Side-chain swaps in an antibody Fv against a bacterial CENP-V/GFA domain-containing protein

Target, the CENP-V/GFA domain-containing protein: MLEGTCLCGSVRWNLSSIPTSATACSCTACRRYGTLWAYGWEGEEVTLSGQTTAFVRGDSLSFNFCPACGNVSHWRGLGTNEQGKRRVAVNLRLTEPGPIENVPIRHFDGLDSWESRPDDGKCVKDMWF

Starting Fv, numbered sequentially along VH and VL: VH: QVQLQESGPGLVKPSETLSLTCTVSGFSMFGFSLHWVRQAPGKGLEWLGVIDSFEAIDYNTPFTSRLTISVDTSKNQFSLKLSSVTAADTAVYYCARSPLDGDIHWGQGTLVTVSS VL: EIVLTQSPDFQSVTPKEKVTITCRASQSVIDDLHWYQQKPDQSPKLLIKHASTLESGIPSRFSGSGSGTDFTLTINSLEAEDAATYYCQQNLNRKWTFGQGTKLEIK

Co-folded model of the target and the binder:
Amino acid sequence: MLEGTCLCGSVRWNLSSIPTSATACSCTACRRYGTLWAYGWEGEEVTLSGQTTAFVRGDSLSFNFCPACGNVSHWRGLGTNEQGKRRVAVNLRLTEPGPIENVPIRHFDGLDSWESRPDDGKCVKDMWF
Amino acid sequence: QVQLQESGPGLVKPSETLSLTCTVSGFSMFGFSLHWVRQAPGKGLEWLGVIDSFEAIDYNTPFTSRLTISVDTSKNQFSLKLSSVTAADTAVYYCARSPLDGDIHWGQGTLVTVSS
Amino acid sequence: EIVLTQSPDFQSVTPKEKVTITCRASQSVIDDLHWYQQKPDQSPKLLIKHASTLESGIPSRFSGSGSGTDFTLTINSLEAEDAATYYCQQNLNRKWTFGQGTKLEIK
Repeated sequence: MLEGTCLCGSVRWNLSSIPTSATACSCTACRRYGTLWAYGWEGEEVTLSGQTTAFVRGDSLSFNFCPACGNVSHWRGLGTNEQGKRRVAVNLRLTEPGPIENVPIRHFDGLDSWESRPDDGKCVKDMWF
Repeated sequence: QVQLQESGPGLVKPSETLSLTCTVSGFSMFGFSLHWVRQAPGKGLEWLGVIDSFEAIDYNTPFTSRLTISVDTSKNQFSLKLSSVTAADTAVYYCARSPLDGDIHWGQGTLVTVSS
Repeated sequence: EIVLTQSPDFQSVTPKEKVTITCRASQSVIDDLHWYQQKPDQSPKLLIKHASTLESGIPSRFSGSGSGTDFTLTINSLEAEDAATYYCQQNLNRKWTFGQGTKLEIK
């Protein structure tokens, strides 16, 4: 079980388990937010609480941030799959680094190729400062 | 370069199922959506539905009982099935990619004629 | 469902003139309104995104304006190659709808 909270504490997420990778996306939004993503299905691997403001990008997802402190908490899919499940990703920067420091980084090229780059051996601790 | 190619039979008999495939190359499935649009001869554009890289699906309301959209992410291949077709379903069918960032790309379209 | 109504349905135009096409939405789409050009036997081509942003590679004679429910596509100094059908399209909630189209012909 892993928990993340925004800076002021009003927005929270929970992951059912430690993620096997942390995604760093180079797209214009993700680069500016500086986020590391872990994915799940809302109401299954991921639970979300607290009030957020949504910033819709494209037609697939919205970025959700705390209106009080500005922290980007998660993105949330705009629709559901055939099983009624909604895809979400949580910002791993909202959790303490200890439990996830050795989780591998998945570098995703969100600008050009839309593919993962080859594994470079970096972990969350290598991107924490 | 992103490339979209629609394929399927050009002729379908009434009451049968129209099946089309859109193959997308030059990118991964993450962060985008694939739309299906059709245009009957001499008519405007009609949105049919969407599936995104998270397999979330929405259909245009008139088609919810007849339309199935799906994806095979291992092949970057999107499918459309429209059941119980009539002559009114004769149209050019397009797939279109709507990315998170960048340009919307349309396929060249494929004509499907519904005729006995 | 968000209905988009274009005006006019058809216009015969002279090269070098300014052309204005309007699109009215049945409810606010904020700025999630896009313009397409379609020539005979071709797929639609995106011209303007988010009401006013010119798509890469589109000539500067095309421009878009508006927000909410009322939108305008303008062609300054029409070229012969601009004879086509023009559609507005919205995706406020990922469900696309299209205007009925405006056909421009050269006199």

All structures were computed models, and the binding outcomes drawn from them were predictions, not measurements.

1. Introducing asparagine in place of VH Ser33, in CDR-H1, brought a large decline in predicted binding. The serine had hydrogen-bonded to target Asp59. The variant could not be placed reliably on the target, so a poor fit of the longer amide could only be inferred. The starting design remained the reference, the best design so far.

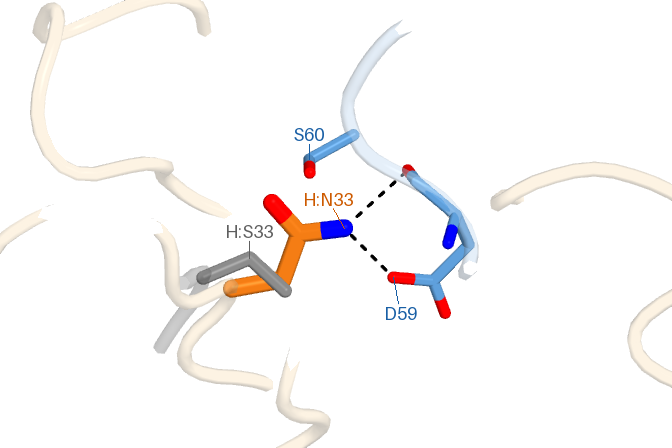
Asparagine in place of VH Ser33 beside target Asp59 and Ser60, with the old side chain gray, the new one orange and target residues blue. Each close-up shows one of several predicted models, with close polar atoms joined by dashes; the description keeps to bonds found in a majority of the models.

2. Threonine in place of VH Ser33 weakened modelled binding. It kept the hydrogen bond to target Asp59 and pressed against Asp59 and Ser60, but VH Asp52 lost contact with target Ser60, and VL Arg94 lost its bond to the Asp59 backbone. With step 1, this suggested little room for anything larger than serine, which was retained.

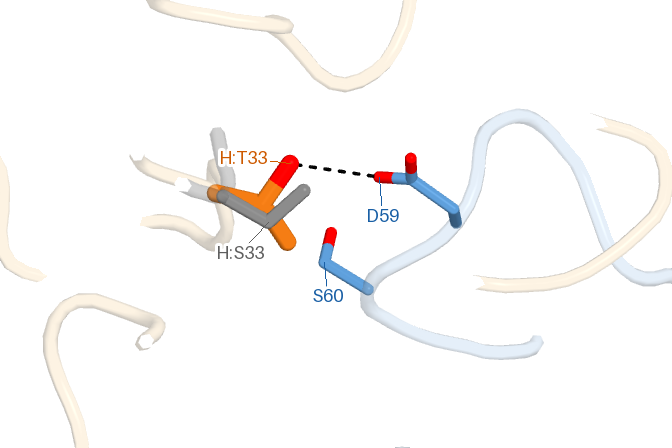
Threonine in place of VH Ser33, with target Asp59 and Ser60.

3. In the variant with serine in place of VH Ala56, in CDR-H2, the predicted hold on the target was far weaker. The alanine had rested against target loop residues Gly79 and Thr80. No dependable complex emerged, possibly because the added hydroxyl was buried without a partner. Alanine stayed.

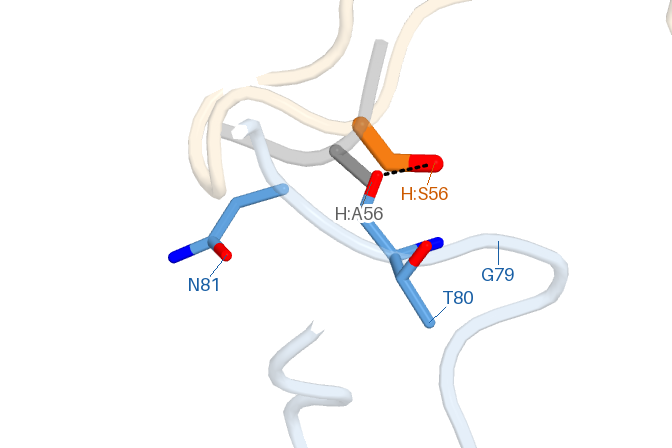
Serine in place of VH Ala56, with target Gly79, Thr80 and Asn81.

4. Prolines in place of VH Gly31 (CDR-H1) and VH Phe54 (CDR-H2) were expected to weaken the complex greatly. The glycine had only grazed target Trp114, whereas the phenylalanine had lain against target Leu61, Trp75 and Arg87. The variant's position was uncertain; either the missing aromatic ring or proline's constraint on the loops could have been responsible. Both swaps were dropped.

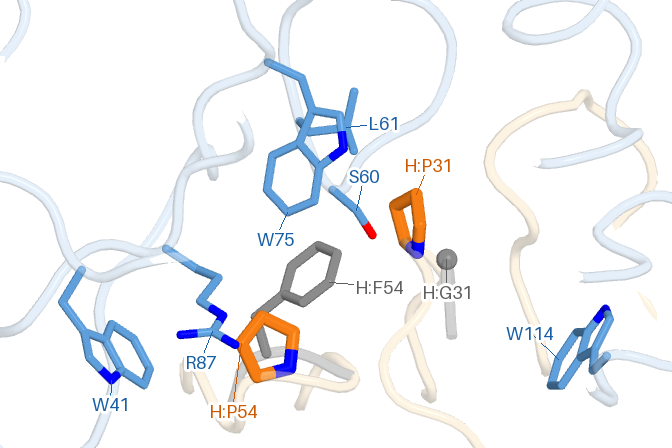
Prolines in place of VH Gly31 and Phe54, with target Trp41, Leu61, Trp75, Arg87 and Trp114.

5. Glutamine in place of VH Asp52, asparagine in place of VH Ser98, tryptophan in place of VH Leu100 and isoleucine in place of VL Arg94 were predicted to leave the Fv far less able to bind. VH Asp52 had touched target Ser60, VH Ser98 and VL Arg94 had hydrogen-bonded to target Asp59, and VH Leu100 had met target Arg57, Leu61 and Trp114. All four swaps thus bore on one target loop, but no reliable model resulted and none could be singled out. The reference stood.

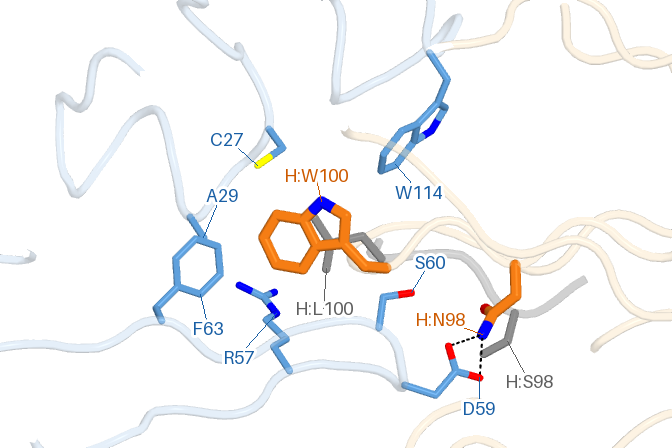
Tryptophan and asparagine in place of VH Leu100 and Ser98, with target Arg57, Asp59, Ser60 and Trp114.

6. Introducing asparagine in place of VL Arg94, in CDR-L3, gave a steep fall in predicted binding. The arginine had bonded to the backbone of target Asp59 and lain along Asp59 and Leu78. The shorter, neutral asparagine probably lacked that reach, although there was no trustworthy complex to inspect. Arginine was kept.

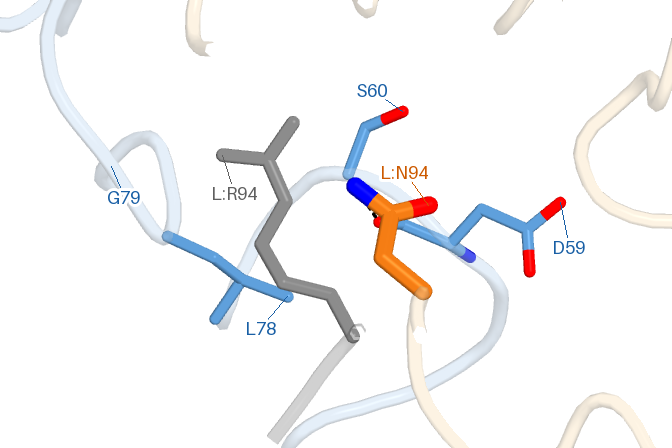
Asparagine in place of VL Arg94, with target Asp59, Ser60, Leu78 and Gly79.

7. Valine in place of VH Pro99, in CDR-H3, greatly strengthened modelled binding. The proline had scarcely reached target Gly58, while the valine settled against target Trp114. VH His35 and VL Asn91 gained contacts with target Asp59, and VL His50 with target Arg57, although VH Asp101 lost its salt bridge to that arginine. Releasing the proline ring may have let the loop seat both chains better. This variant became the reference.

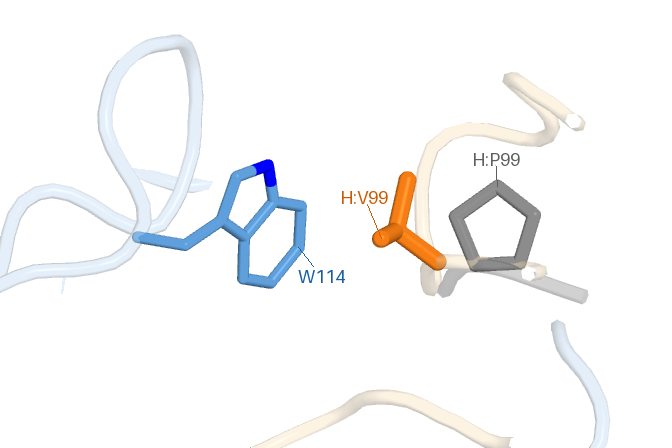
Valine in place of VH Pro99, with target Trp114.

8. With aspartate in place of VH Met29 and tyrosine in place of VH Phe30, both in CDR-H1, the computed hold on the target was stronger. The methionine had made no lasting contact, whereas the aspartate formed a salt bridge with target Arg106. The tyrosine kept the aromatic contact with target Phe108 and added Trp114. Either could have helped, and both were carried forward.

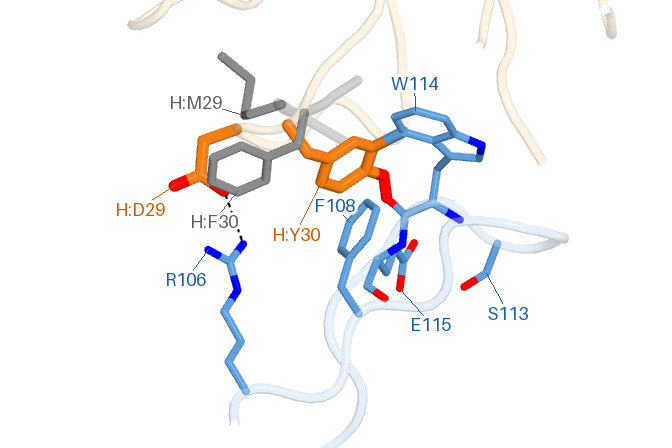
Aspartate and tyrosine in place of VH Met29 and Phe30, with target Arg106, Phe108 and Trp114.

9. Isoleucine in place of VH Gly31, with leucine, asparagine and glycine in place of VL Glu55, Leu92 and Asn93, respectively, was expected to strengthen the complex. None of the old residues had engaged the target firmly. The isoleucine now covered hydrophobic target Leu61 and Trp75, while in CDR-L3, Asn92 and the Gly93 backbone hydrogen-bonded to the target backbone at Val56 and Gly58. VL Leu55 made no steady contact. Among other shifts, VH Ser33 bonded to target Ser60, VL Ile30 reached target Phe55 and Arg57, and VL Arg94 lost its bond to target Asp59. Credit could not be divided, and all four swaps entered the reference.

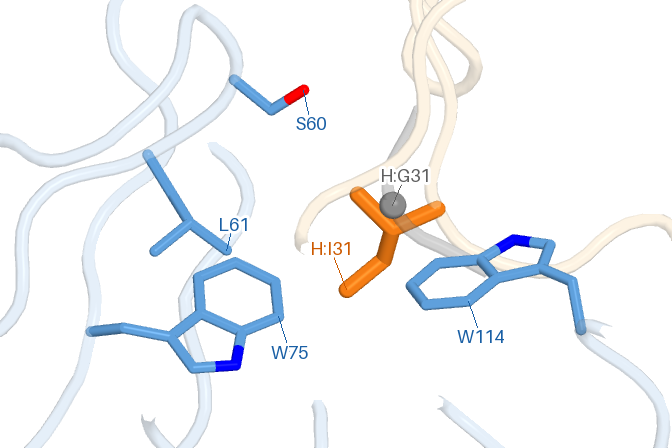
Isoleucine in place of VH Gly31, with target Ser60, Leu61, Trp75 and Trp114.

10. Introducing leucine in place of VL Asp32 (CDR-L1) and glutamine in place of VL Gly93 lowered predicted binding. The glutamine preserved the backbone bond to target Gly58. The leucine still touched target Arg57 but could not make the aspartate's hydrogen bond to Gly58. VL His50 also let go of target Arg57, and VL Asn91 lost a bond to target Asp59, suggesting a disturbed polar network. Neither swap was kept.

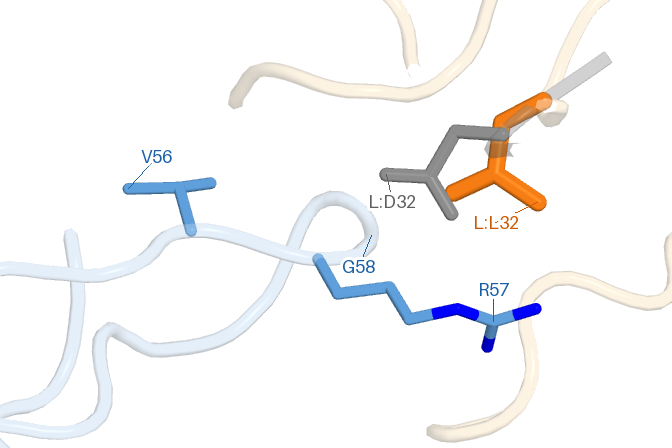
Leucine in place of VL Asp32, with target Val56, Arg57 and Gly58.

11. Tyrosine in place of VL Asp32 weakened modelled binding. It hydrogen-bonded to target Arg57 instead of the Gly58 backbone, but Arg57 lost its packing with VL Ile30, its salt bridge with VL Asp31 and its hydrogen bond with VL His50. The bulky ring seemed to displace more than it supplied. Aspartate remained.

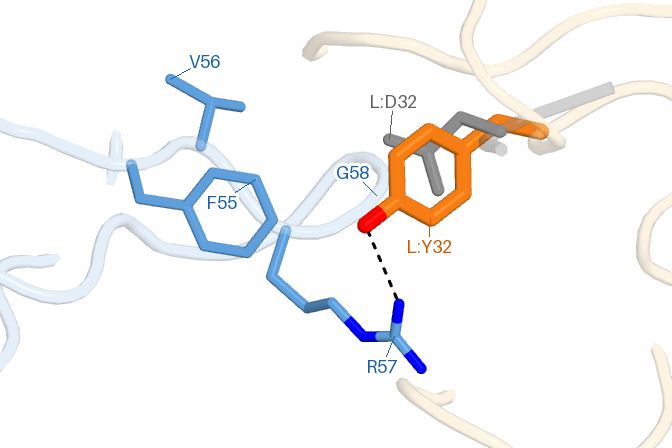
Tyrosine in place of VL Asp32, with target Phe55, Val56, Arg57 and Gly58.

12. With leucine and arginine in place of VH Ile31 and Glu55, and asparagine and threonine in place of VL Asp31 and Asp32, the predicted hold was about the same. The leucine still covered target Leu61 and Trp75 and added a bond from its backbone to target Trp114, while VH position 55 stayed peripheral. VL Asn31 traded the salt bridge with target Arg57 for a hydrogen bond, and VL Thr32 touched Arg57 without bonding to target Gly58. Gains and losses may have cancelled, and the reference was unchanged.

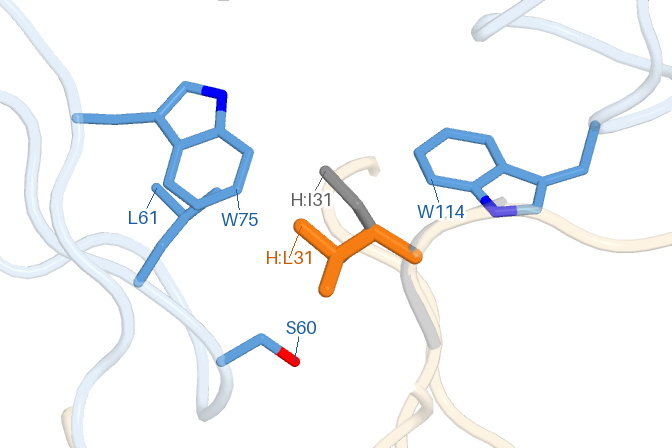
Leucine in place of VH Ile31, with target Ser60, Leu61, Trp75 and Trp114.

13. Proline in place of VH Val99 and arginine in place of VL Gly93 were expected to weaken the complex. The arginine bonded to the target backbone at Val56 instead of Gly58. Neighbouring VL residues gained polar contacts, but VH Ile31 left target Leu61 and Trp75. The proline still touched target Trp114, hinting that valine's earlier benefit went beyond that contact, though these two swaps were not separated. Both were discarded.

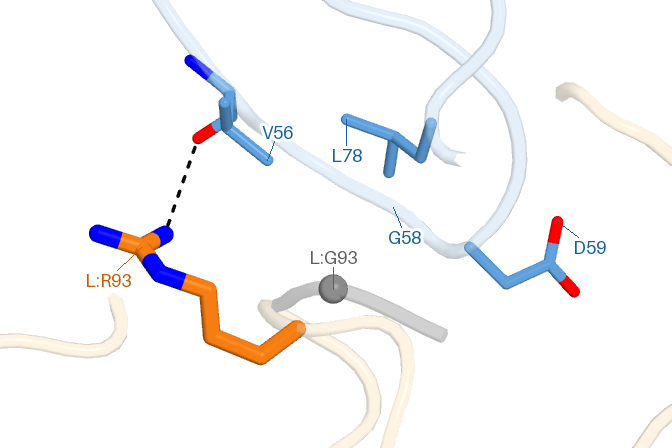
Arginine in place of VL Gly93, with target Val56, Gly58, Asp59 and Leu78.

14. Methionine in place of VH Leu100 and valine in place of VH Asp101, in CDR-H3, were predicted to leave the Fv less able to bind. The methionine kept target Leu61 but lost Cys27. The valine touched target Cys27 and Trp114 but could not replace the aspartate's hydrogen bonds to the side chain and backbone of target Thr28. Either loss might have mattered, and the reference stood.

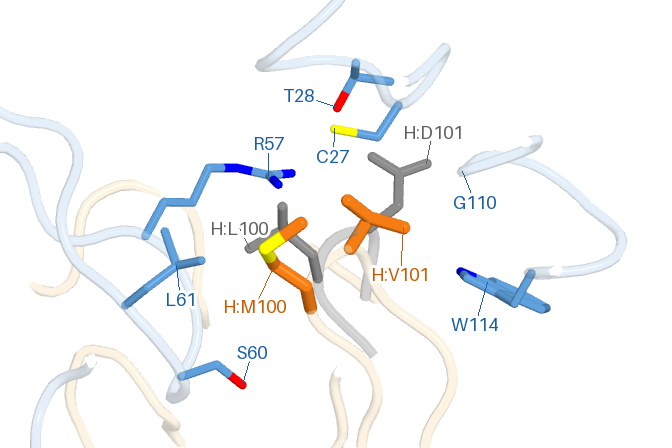
Methionine and valine in place of VH Leu100 and Asp101, with target Cys27, Thr28, Leu61 and Trp114.

15. Introducing leucine in place of VH Val99 and tyrosine in place of VH Asp103 gave no appreciable shift in predicted binding. The leucine met target Trp114 as valine had, and the tyrosine joined it where aspartate had made no stable contact. The contacts did not explain why this extra packing brought no gain. Neither swap was adopted.

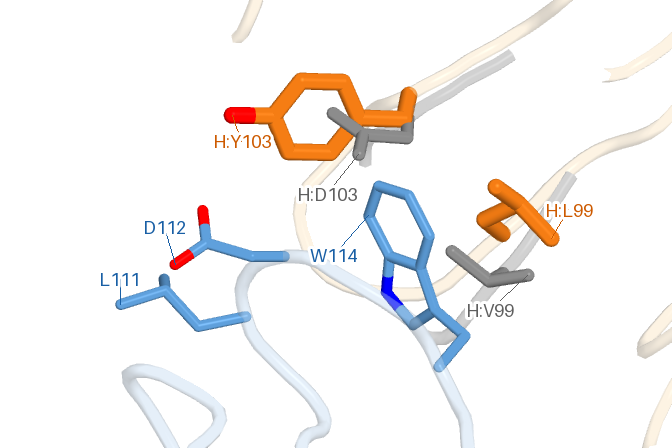
Leucine and tyrosine in place of VH Val99 and Asp103, with target Leu111, Asp112 and Trp114.

The best design was the reference from step 9, carrying VH Asp29, Tyr30, Ile31 and Val99 and VL Leu55, Asn92 and Gly93. Its interface was modelled with confidence, and its predicted binding far exceeded that of the start.

Final sequence: VH: QVQLQESGPGLVKPSETLSLTCTVSGFSDYIFSLHWVRQAPGKGLEWLGVIDSFEAIDYNTPFTSRLTISVDTSKNQFSLKLSSVTAADTAVYYCARSVLDGDIHWGQGTLVTVSS VL: EIVLTQSPDFQSVTPKEKVTITCRASQSVIDDLHWYQQKPDQSPKLLIKHASTLLSGIPSRFSGSGSGTDFTLTINSLEAEDAATYYCQQNNGRKWTFGQGTKLEIK

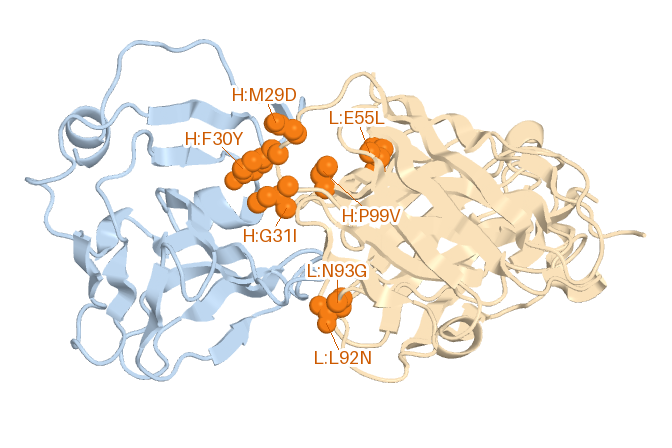
The final complex, with the target pale blue, the Fv pale orange and side chains differing from the start as orange spheres.

Overall, the predictions favored a largely polar grip on the target loop from Val56 to Ser60. Target Asp59 took hydrogen bonds from VH His35 and Ser98 and VL Asn91 and Trp96. Target Arg57 sat among VL Ile30, Asp31, Asp32 and His50, and VL Asn92 and Gly93 bonded to the loop's backbone. Around this grip, the models favored aromatic rings at VH 30 and 54, facing target Phe108 and Trp75, and aliphatic side chains at VH 31, 99 and 100, covering target Leu61, Trp75 and Trp114. They also supported keeping VH Asp101 as a partner for target Thr28. They disfavored enlarging VH Ser33, adding a hydroxyl at VH Ala56, shortening VL Arg94, proline at VH 99 and a bulky side chain at VL 32, as well as the paired prolines at VH 31 and 54.